A surface that mixes nonpolar side chains, charged groups and exposed backbone asks a binder to pack closely while still supplying polar partners. That was the problem at this site on 2-amino-4-hydroxy-6-hydroxymethyldihydropteridine pyrophosphokinase from Prevotellaceae, against which a series of nanobody variants was ranked. All binding outcomes came from computation on predicted structures, and nothing was measured.

Target sequence: MKVHEVIISLASNENQEANMAKAREQLTQLMVEVHFTSAIWTEPVNTSRKEPYLNQLCKGTTTFGEGLLCEVLKETEKRLGRTRNEDGIVAIDLDLLQYDDQRHHLRDWSRDYVKNLLNEL

Starting nanobody: EVQLLESGGGEVQPGGSLRLSCAASGFSMYYIFMHWYRQAPGKQREWVSTIAHDGAASYASSVKGRFTISRDNAKNTLYLQMSSLRAEDTAVYYCAKKVASGARGEITFYWGQGTLVTVKP

Predicted starting complex, target first:
Amino acid sequence: MKVHEVIISLASNENQEANMAKAREQLTQLMVEVHFTSAIWTEPVNTSRKEPYLNQLCKGTTTFGEGLLCEVLKETEKRLGRTRNEDGIVAIDLDLLQYDDQRHHLRDWSRDYVKNLLNEL
Amino acid sequence: EVQLLESGGGEVQPGGSLRLSCAASGFSMYYIFMHWYRQAPGKQREWVSTIAHDGAASYASSVKGRFTISRDNAKNTLYLQMSSLRAEDTAVYYCAKKVASGARGEITFYWGQGTLVTVKP
């Protein structure tokens, strides 16, 4: 069984503890091996919604190809209640930060909270 | 509500064959890793086999070449075909899926009720 190493970021600004727990459950079922960091709160960057974000990273191994994994992550966001972003509500965001040697969302890699969470992996 | 219901266990002679089934409800298997575990009397549960969403499978060394895991996603059912059974294969066999618990997503399993396989001397 060929596996790929992945790093996925999880974020929520609505019903944050419950939505993060649901997301952790869904991601765990997609992985052969999986490990989550602590979850940490950050302040929102826009003024349309004042609720803080709860953030967490996931490092694991999966048999999914990168394209299919991204599709499944998007489907998971929708199942967990993600709608339009017009009102700033983020029930859950699931972003693929790394797939094997390929990094994504390069701006996120430089953020202090991401660096701190990466040290827990 | 998540449920896993194993069936197909029974008494068999050494060298015999059995096919176990696990009917799942309350969730879709479609993208999920599914597992078989077993527990012999007085022993800890041990991993037997895992199957990925696309049918890729792995096996414990003690059963490799004798057992075959398979899935039918349309029926939401997991199977274990057991051949060349030995006395040491006597155990309760459990269908399982991974679950995450707590804020750090520690991995545990949701277990079915189990089905008993007895291989007589």

Numbering runs sequentially along each chain and follows no antibody scheme. In the starting model, the binder's CDR1 lay against target Q29 to V32 and reached F64, CDR2 met target T63 and F64, and CDR3 ran along the target helix bearing R24, E25 and T28. Each design made one replacement in the reference, the best binder so far.

## Design 1: H53M

H53M put methionine in place of a CDR2 histidine that rested against target F64. Predicted binding was much weaker, and the starting design remained the reference. No reliable pose emerged, so the idea that a flexible chain substituted poorly for a flat ring was only an inference.

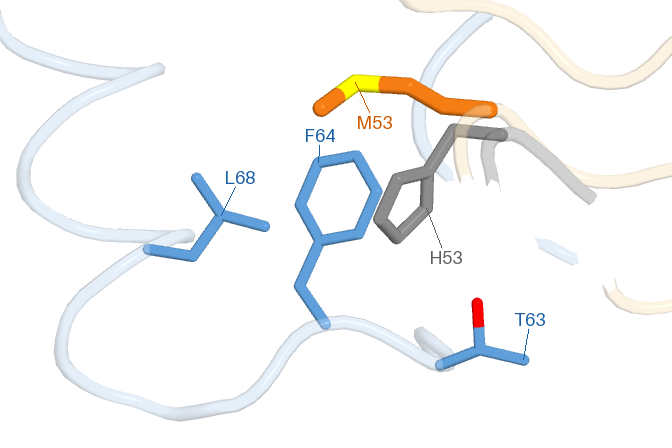
H53M, with the old side chain in gray, the new one in orange, and target T63, F64 and L68 in blue. Throughout, dashed lines are the polar contacts of just the one model drawn; some don't hold up in repeat predictions, and the text doesn't count them.

## Design 2: A52P

A52P introduced proline where a CDR2 alanine touched target T63. The replacement was computed to be strongly unfavorable and was dropped. The binder could not be placed with confidence. Proline restricts the backbone and removes an amide hydrogen, which may have distorted the loop.

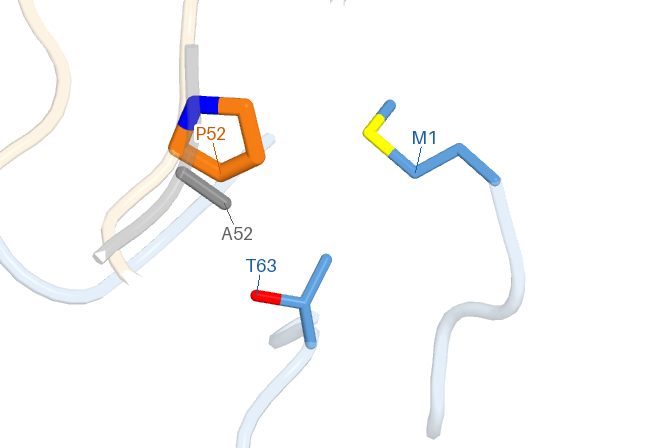
A52P beside target M1 and T63.

## Design 3: G102K

G102K replaced a CDR3 glycine whose backbone hydrogen-bonded to target R24. Predicted affinity decreased sharply, and glycine stayed. The model was too uncertain to assign contacts, but the loop may have needed a backbone shape that glycine adopts more easily than other residues.

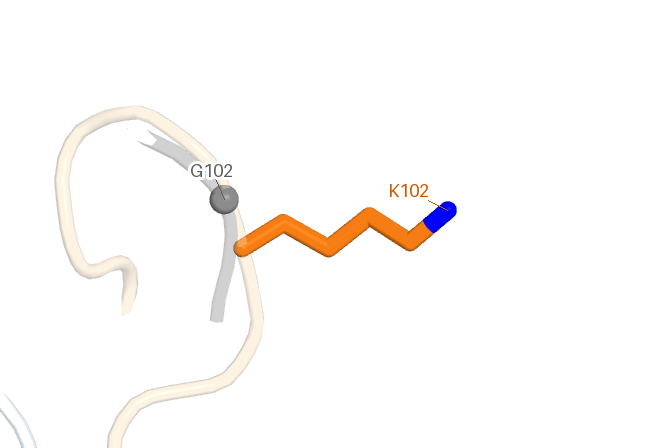
G102K, with no target residue near enough to be drawn.

## Design 4: V99T

V99T exchanged a CDR3 valine, packed against target E25, for threonine. This design was predicted to bind more tightly and became the reference. T99 formed a hydrogen bond to E25. Threonine keeps valine's branched shape but trades a methyl for a hydroxyl, probably a better neighbor for a carboxylate.

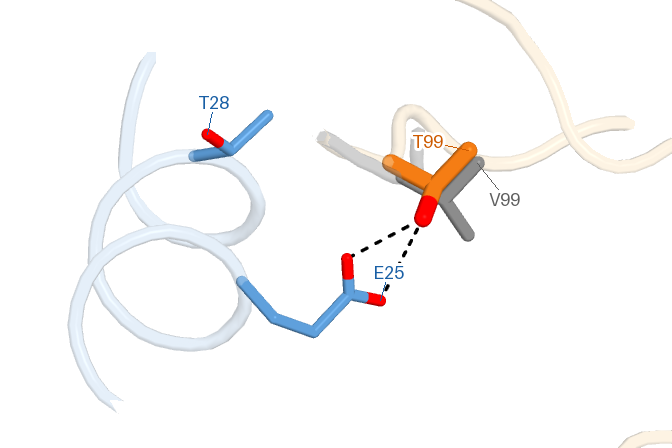
V99T beside target E25 and T28.

## Design 5: F33N

F33N placed asparagine in CDR1, where phenylalanine had contacted target L30, M31, V32 and T63 and shared a backbone hydrogen bond with target Q29. Predicted binding was far weaker, so the reference stood. No dependable complex was obtained. A small polar amide was probably a poor cover for this largely nonpolar patch.

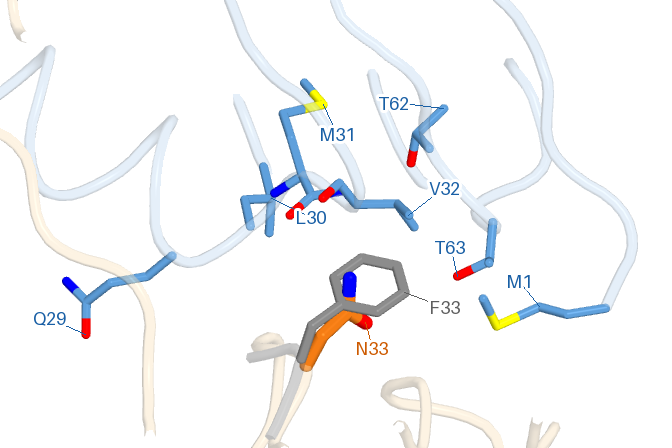
F33N among target M1, Q29 to V32, T62 and T63.

## Design 6: I32Y

I32Y substituted tyrosine for the CDR1 isoleucine lying against target Q29. The design was predicted to bind much more weakly and was set aside. Its pose was uncertain, leaving no contacts to interpret, though the ring may have been too large for the space.

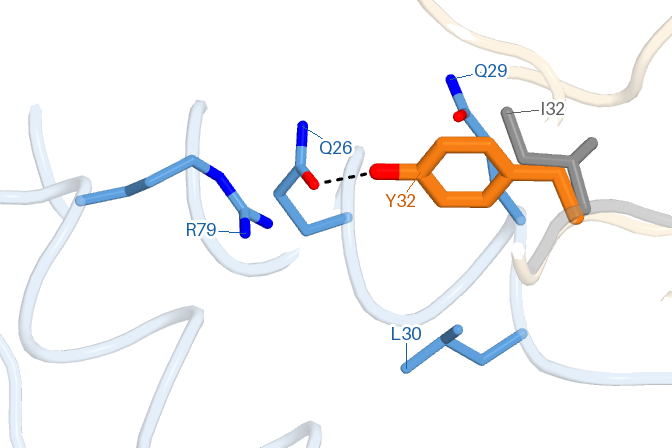
I32Y near target Q26, Q29, L30 and R79.

## Design 7: I107V

I107V shortened a CDR3 isoleucine that touched target T28, V34 and F36 in the reference. Predicted affinity increased, and V107 was carried forward with T99. Of those contacts, valine kept only T28. Reduced packing did not explain the gain, although a smaller residue might have let the loop settle more easily.

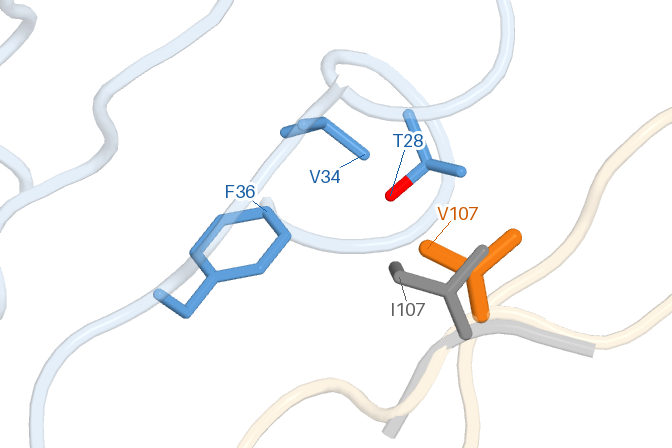
I107V beside target T28, V34 and F36.

## Design 8: A57L

A57L enlarged a CDR2 alanine that only grazed target M1. The change was computed to be highly unfavorable, and alanine was retained. No trustworthy pose resulted. So slight an original contact offered little explanation, but leucine may have crowded its surroundings.

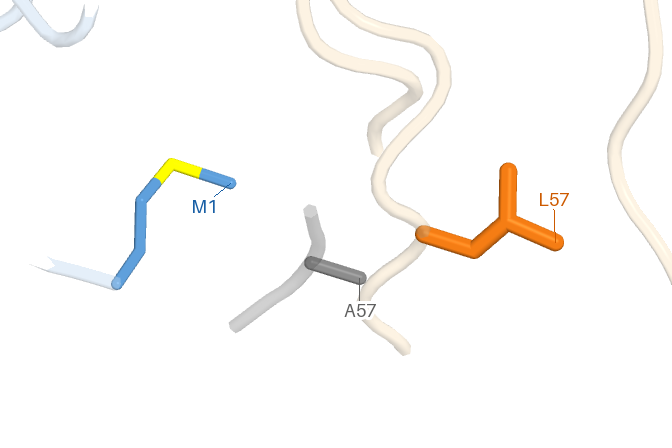
A57L beside target M1.

## Design 9: Y31W

Y31W put tryptophan where a CDR1 tyrosine lay on target F64 and V72. Predicted binding was essentially unchanged, and the reference kept tyrosine. W31 held both contacts and reached target L68. Binder A56 also met target M1 and the binder A100 backbone bonded to target E25, while binder A52 lost target T63. The nonpolar patch seemed to accept either ring, with gains and losses perhaps cancelling.

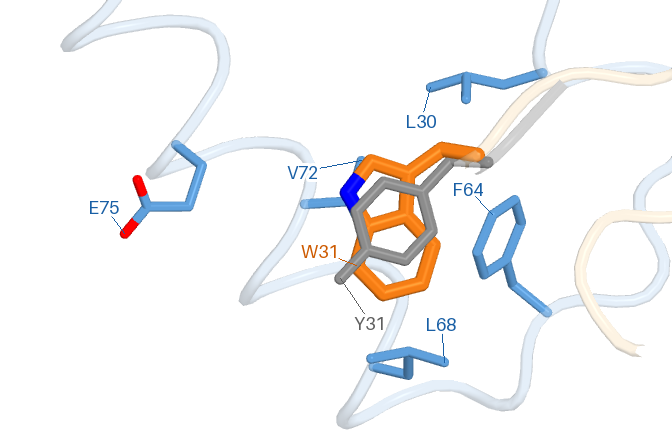
Y31W among target L30, F64, L68, V72 and E75.

## Design 10: G102D

G102D installed aspartate at the CDR3 glycine that bonded through its backbone to target R24. Predicted affinity fell steeply, and the replacement was discarded. D102 scarcely brushed R24, and the hydrogen bond was gone. An opposite charge near the arginine apparently could not make up for the loss of glycine.

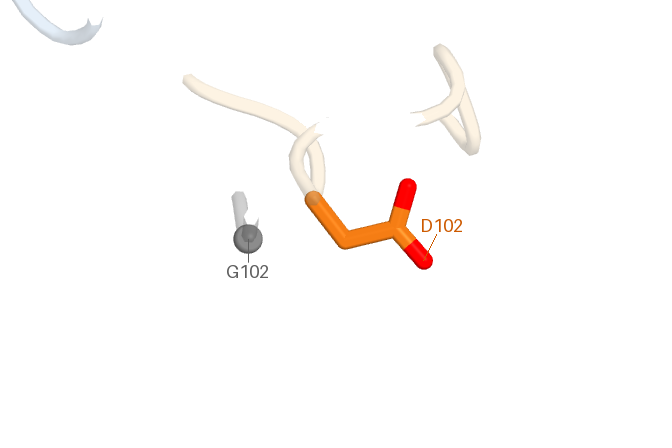
G102D, with no target residue within drawing range.

## Design 11: G102Q

G102Q gave the same glycine, the backbone partner of target R24, a neutral polar side chain. The design was predicted to bind far more weakly, leaving the reference intact. Q102 preserved the R24 bond, and binder A100 and V107 gained contacts with target E25 and V34, respectively. However, binder A103 lost its backbone bond to target Q56, and binder R104 lost both its packing against target S38 and its salt bridge to target E120. Basic, acidic and neutral replacements had all fared badly, suggesting that glycine helped position the neighboring loop.

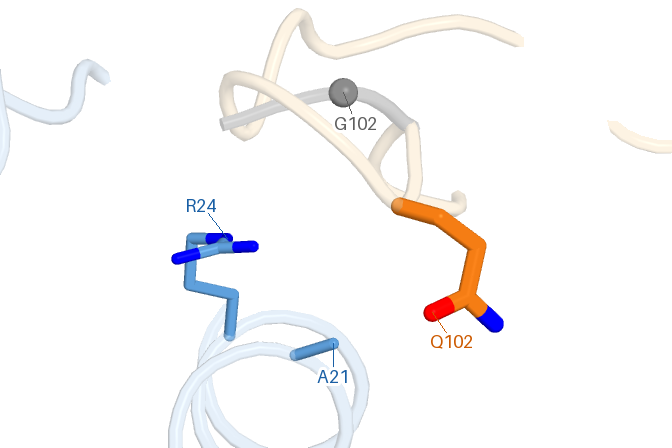
G102Q beside target A21 and R24.

## Design 12: F33V

F33V put valine in place of the CDR1 phenylalanine that touched target L30, M31, V32 and T63 and paired with the target Q29 backbone. Predicted binding was much stronger, and this design became the reference, retaining T99 and V107.

V33 kept the backbone bond and the packing against target M31 and V32, but gave up L30 and T63. In CDR2, binder H53 now packed against target T63, and both H53 and binder D54 hydrogen-bonded to it. A compact nonpolar residue probably preserved the useful packing while making room for CDR2 to approach the threonine.

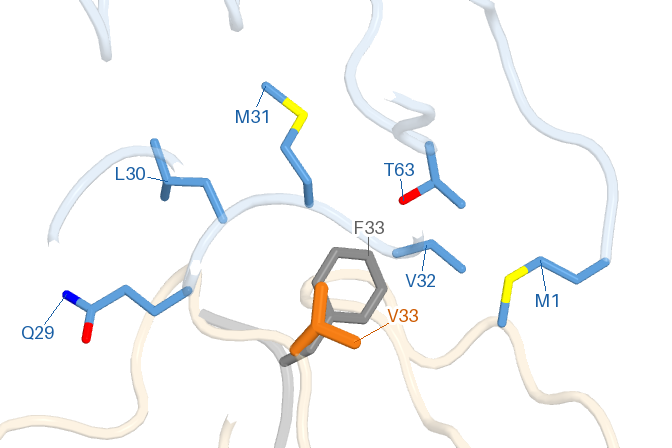
F33V among target M1, Q29 to V32 and T63.

## Design 13: I32T

I32T swapped the CDR1 isoleucine next to target Q29 for threonine. Predicted affinity held about level, and isoleucine stayed. T32 still touched Q29. Binder Y31 gained target L30, binder V107 gained target V34, and the backbone bond to target Q56 passed from binder A103 to R104. Taken with I32Y, this suggested that size mattered more than polarity here.

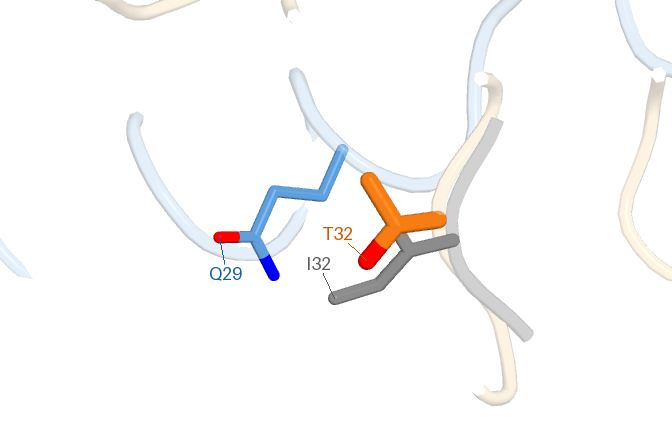
I32T beside target Q29.

## Design 14: H53F

H53F replaced the CDR2 histidine that now hydrogen-bonded to target T63 and lay against T63 and F64. The change was computed to be roughly neutral and was not adopted. F53 lost the hydrogen bond, kept the packing and added target L68, while binder V107 gained contact with target T28. Extra nonpolar contact may have offset the lost bond. The contrast with methionine hinted at a preference for rings, although that design came from an earlier reference.

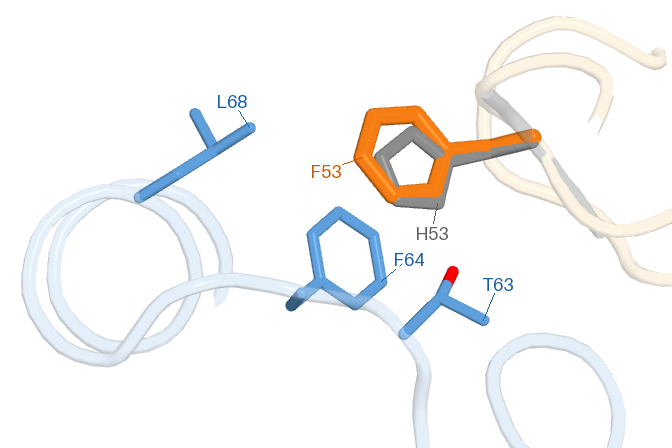
H53F beside target T63, F64 and L68.

## Design 15: V33Y

V33Y introduced tyrosine at the CDR1 valine that contacted target M31 and V32 and bonded to the target Q29 backbone. Predicted affinity decreased greatly, so valine was kept. Y33 retained those contacts, touched target L30 and hydrogen-bonded to target T62 and T63. Binder A56, R104 and V107 gained contacts too, but binder A52 and H53 lost their hold on target T63. The ring probably displaced part of CDR2, at a cost that its own new bonds did not repay.

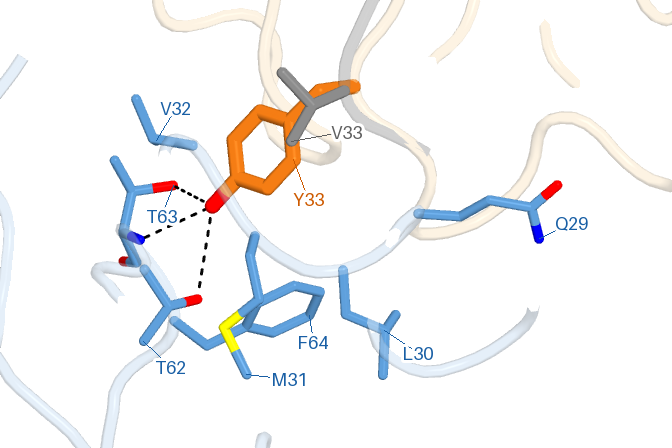
V33Y among target Q29 to V32 and T62 to F64.

## What the predictions favored

Design 12 was the best overall. It combined V99T, I107V and F33V and was predicted to bind far more tightly than the starting nanobody.

Final nanobody: EVQLLESGGGEVQPGGSLRLSCAASGFSMYYIVMHWYRQAPGKQREWVSTIAHDGAASYASSVKGRFTISRDNAKNTLYLQMSSLRAEDTAVYYCAKKTASGARGEVTFYWGQGTLVTVKP

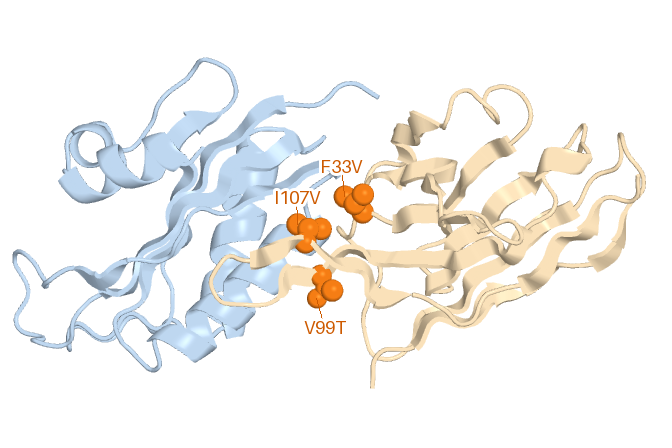
The whole final complex, with the target in pale blue, the binder in pale orange, and the side chains changed by F33V, V99T and I107V as orange spheres.

In CDR1 and CDR2, the predictions favored a compact nonpolar residue at binder position 33, covering target M31 and V32 and pairing with the target Q29 backbone while leaving target T63 open to binder A52, H53 and D54. Aromatic rings suited binder positions 31 and 53 beside target F64, and a modest branched residue suited position 32.

In CDR3, they favored a hydroxyl at position 99 facing target E25, glycine at 102 by target R24, and valine over isoleucine at 107. The final model also had salt bridges from binder K97, K98 and R104 to target E25, E33 and E120, respectively, though no replacement tested them.

The predictions argued against a large ring or asparagine at binder position 33, tyrosine at 32, proline at 52, methionine at 53, leucine at 57, and every side chain tried at 102. Overall, they appeared to reward residues that let the neighboring loops reach the target more than residues that simply added contacts of their own.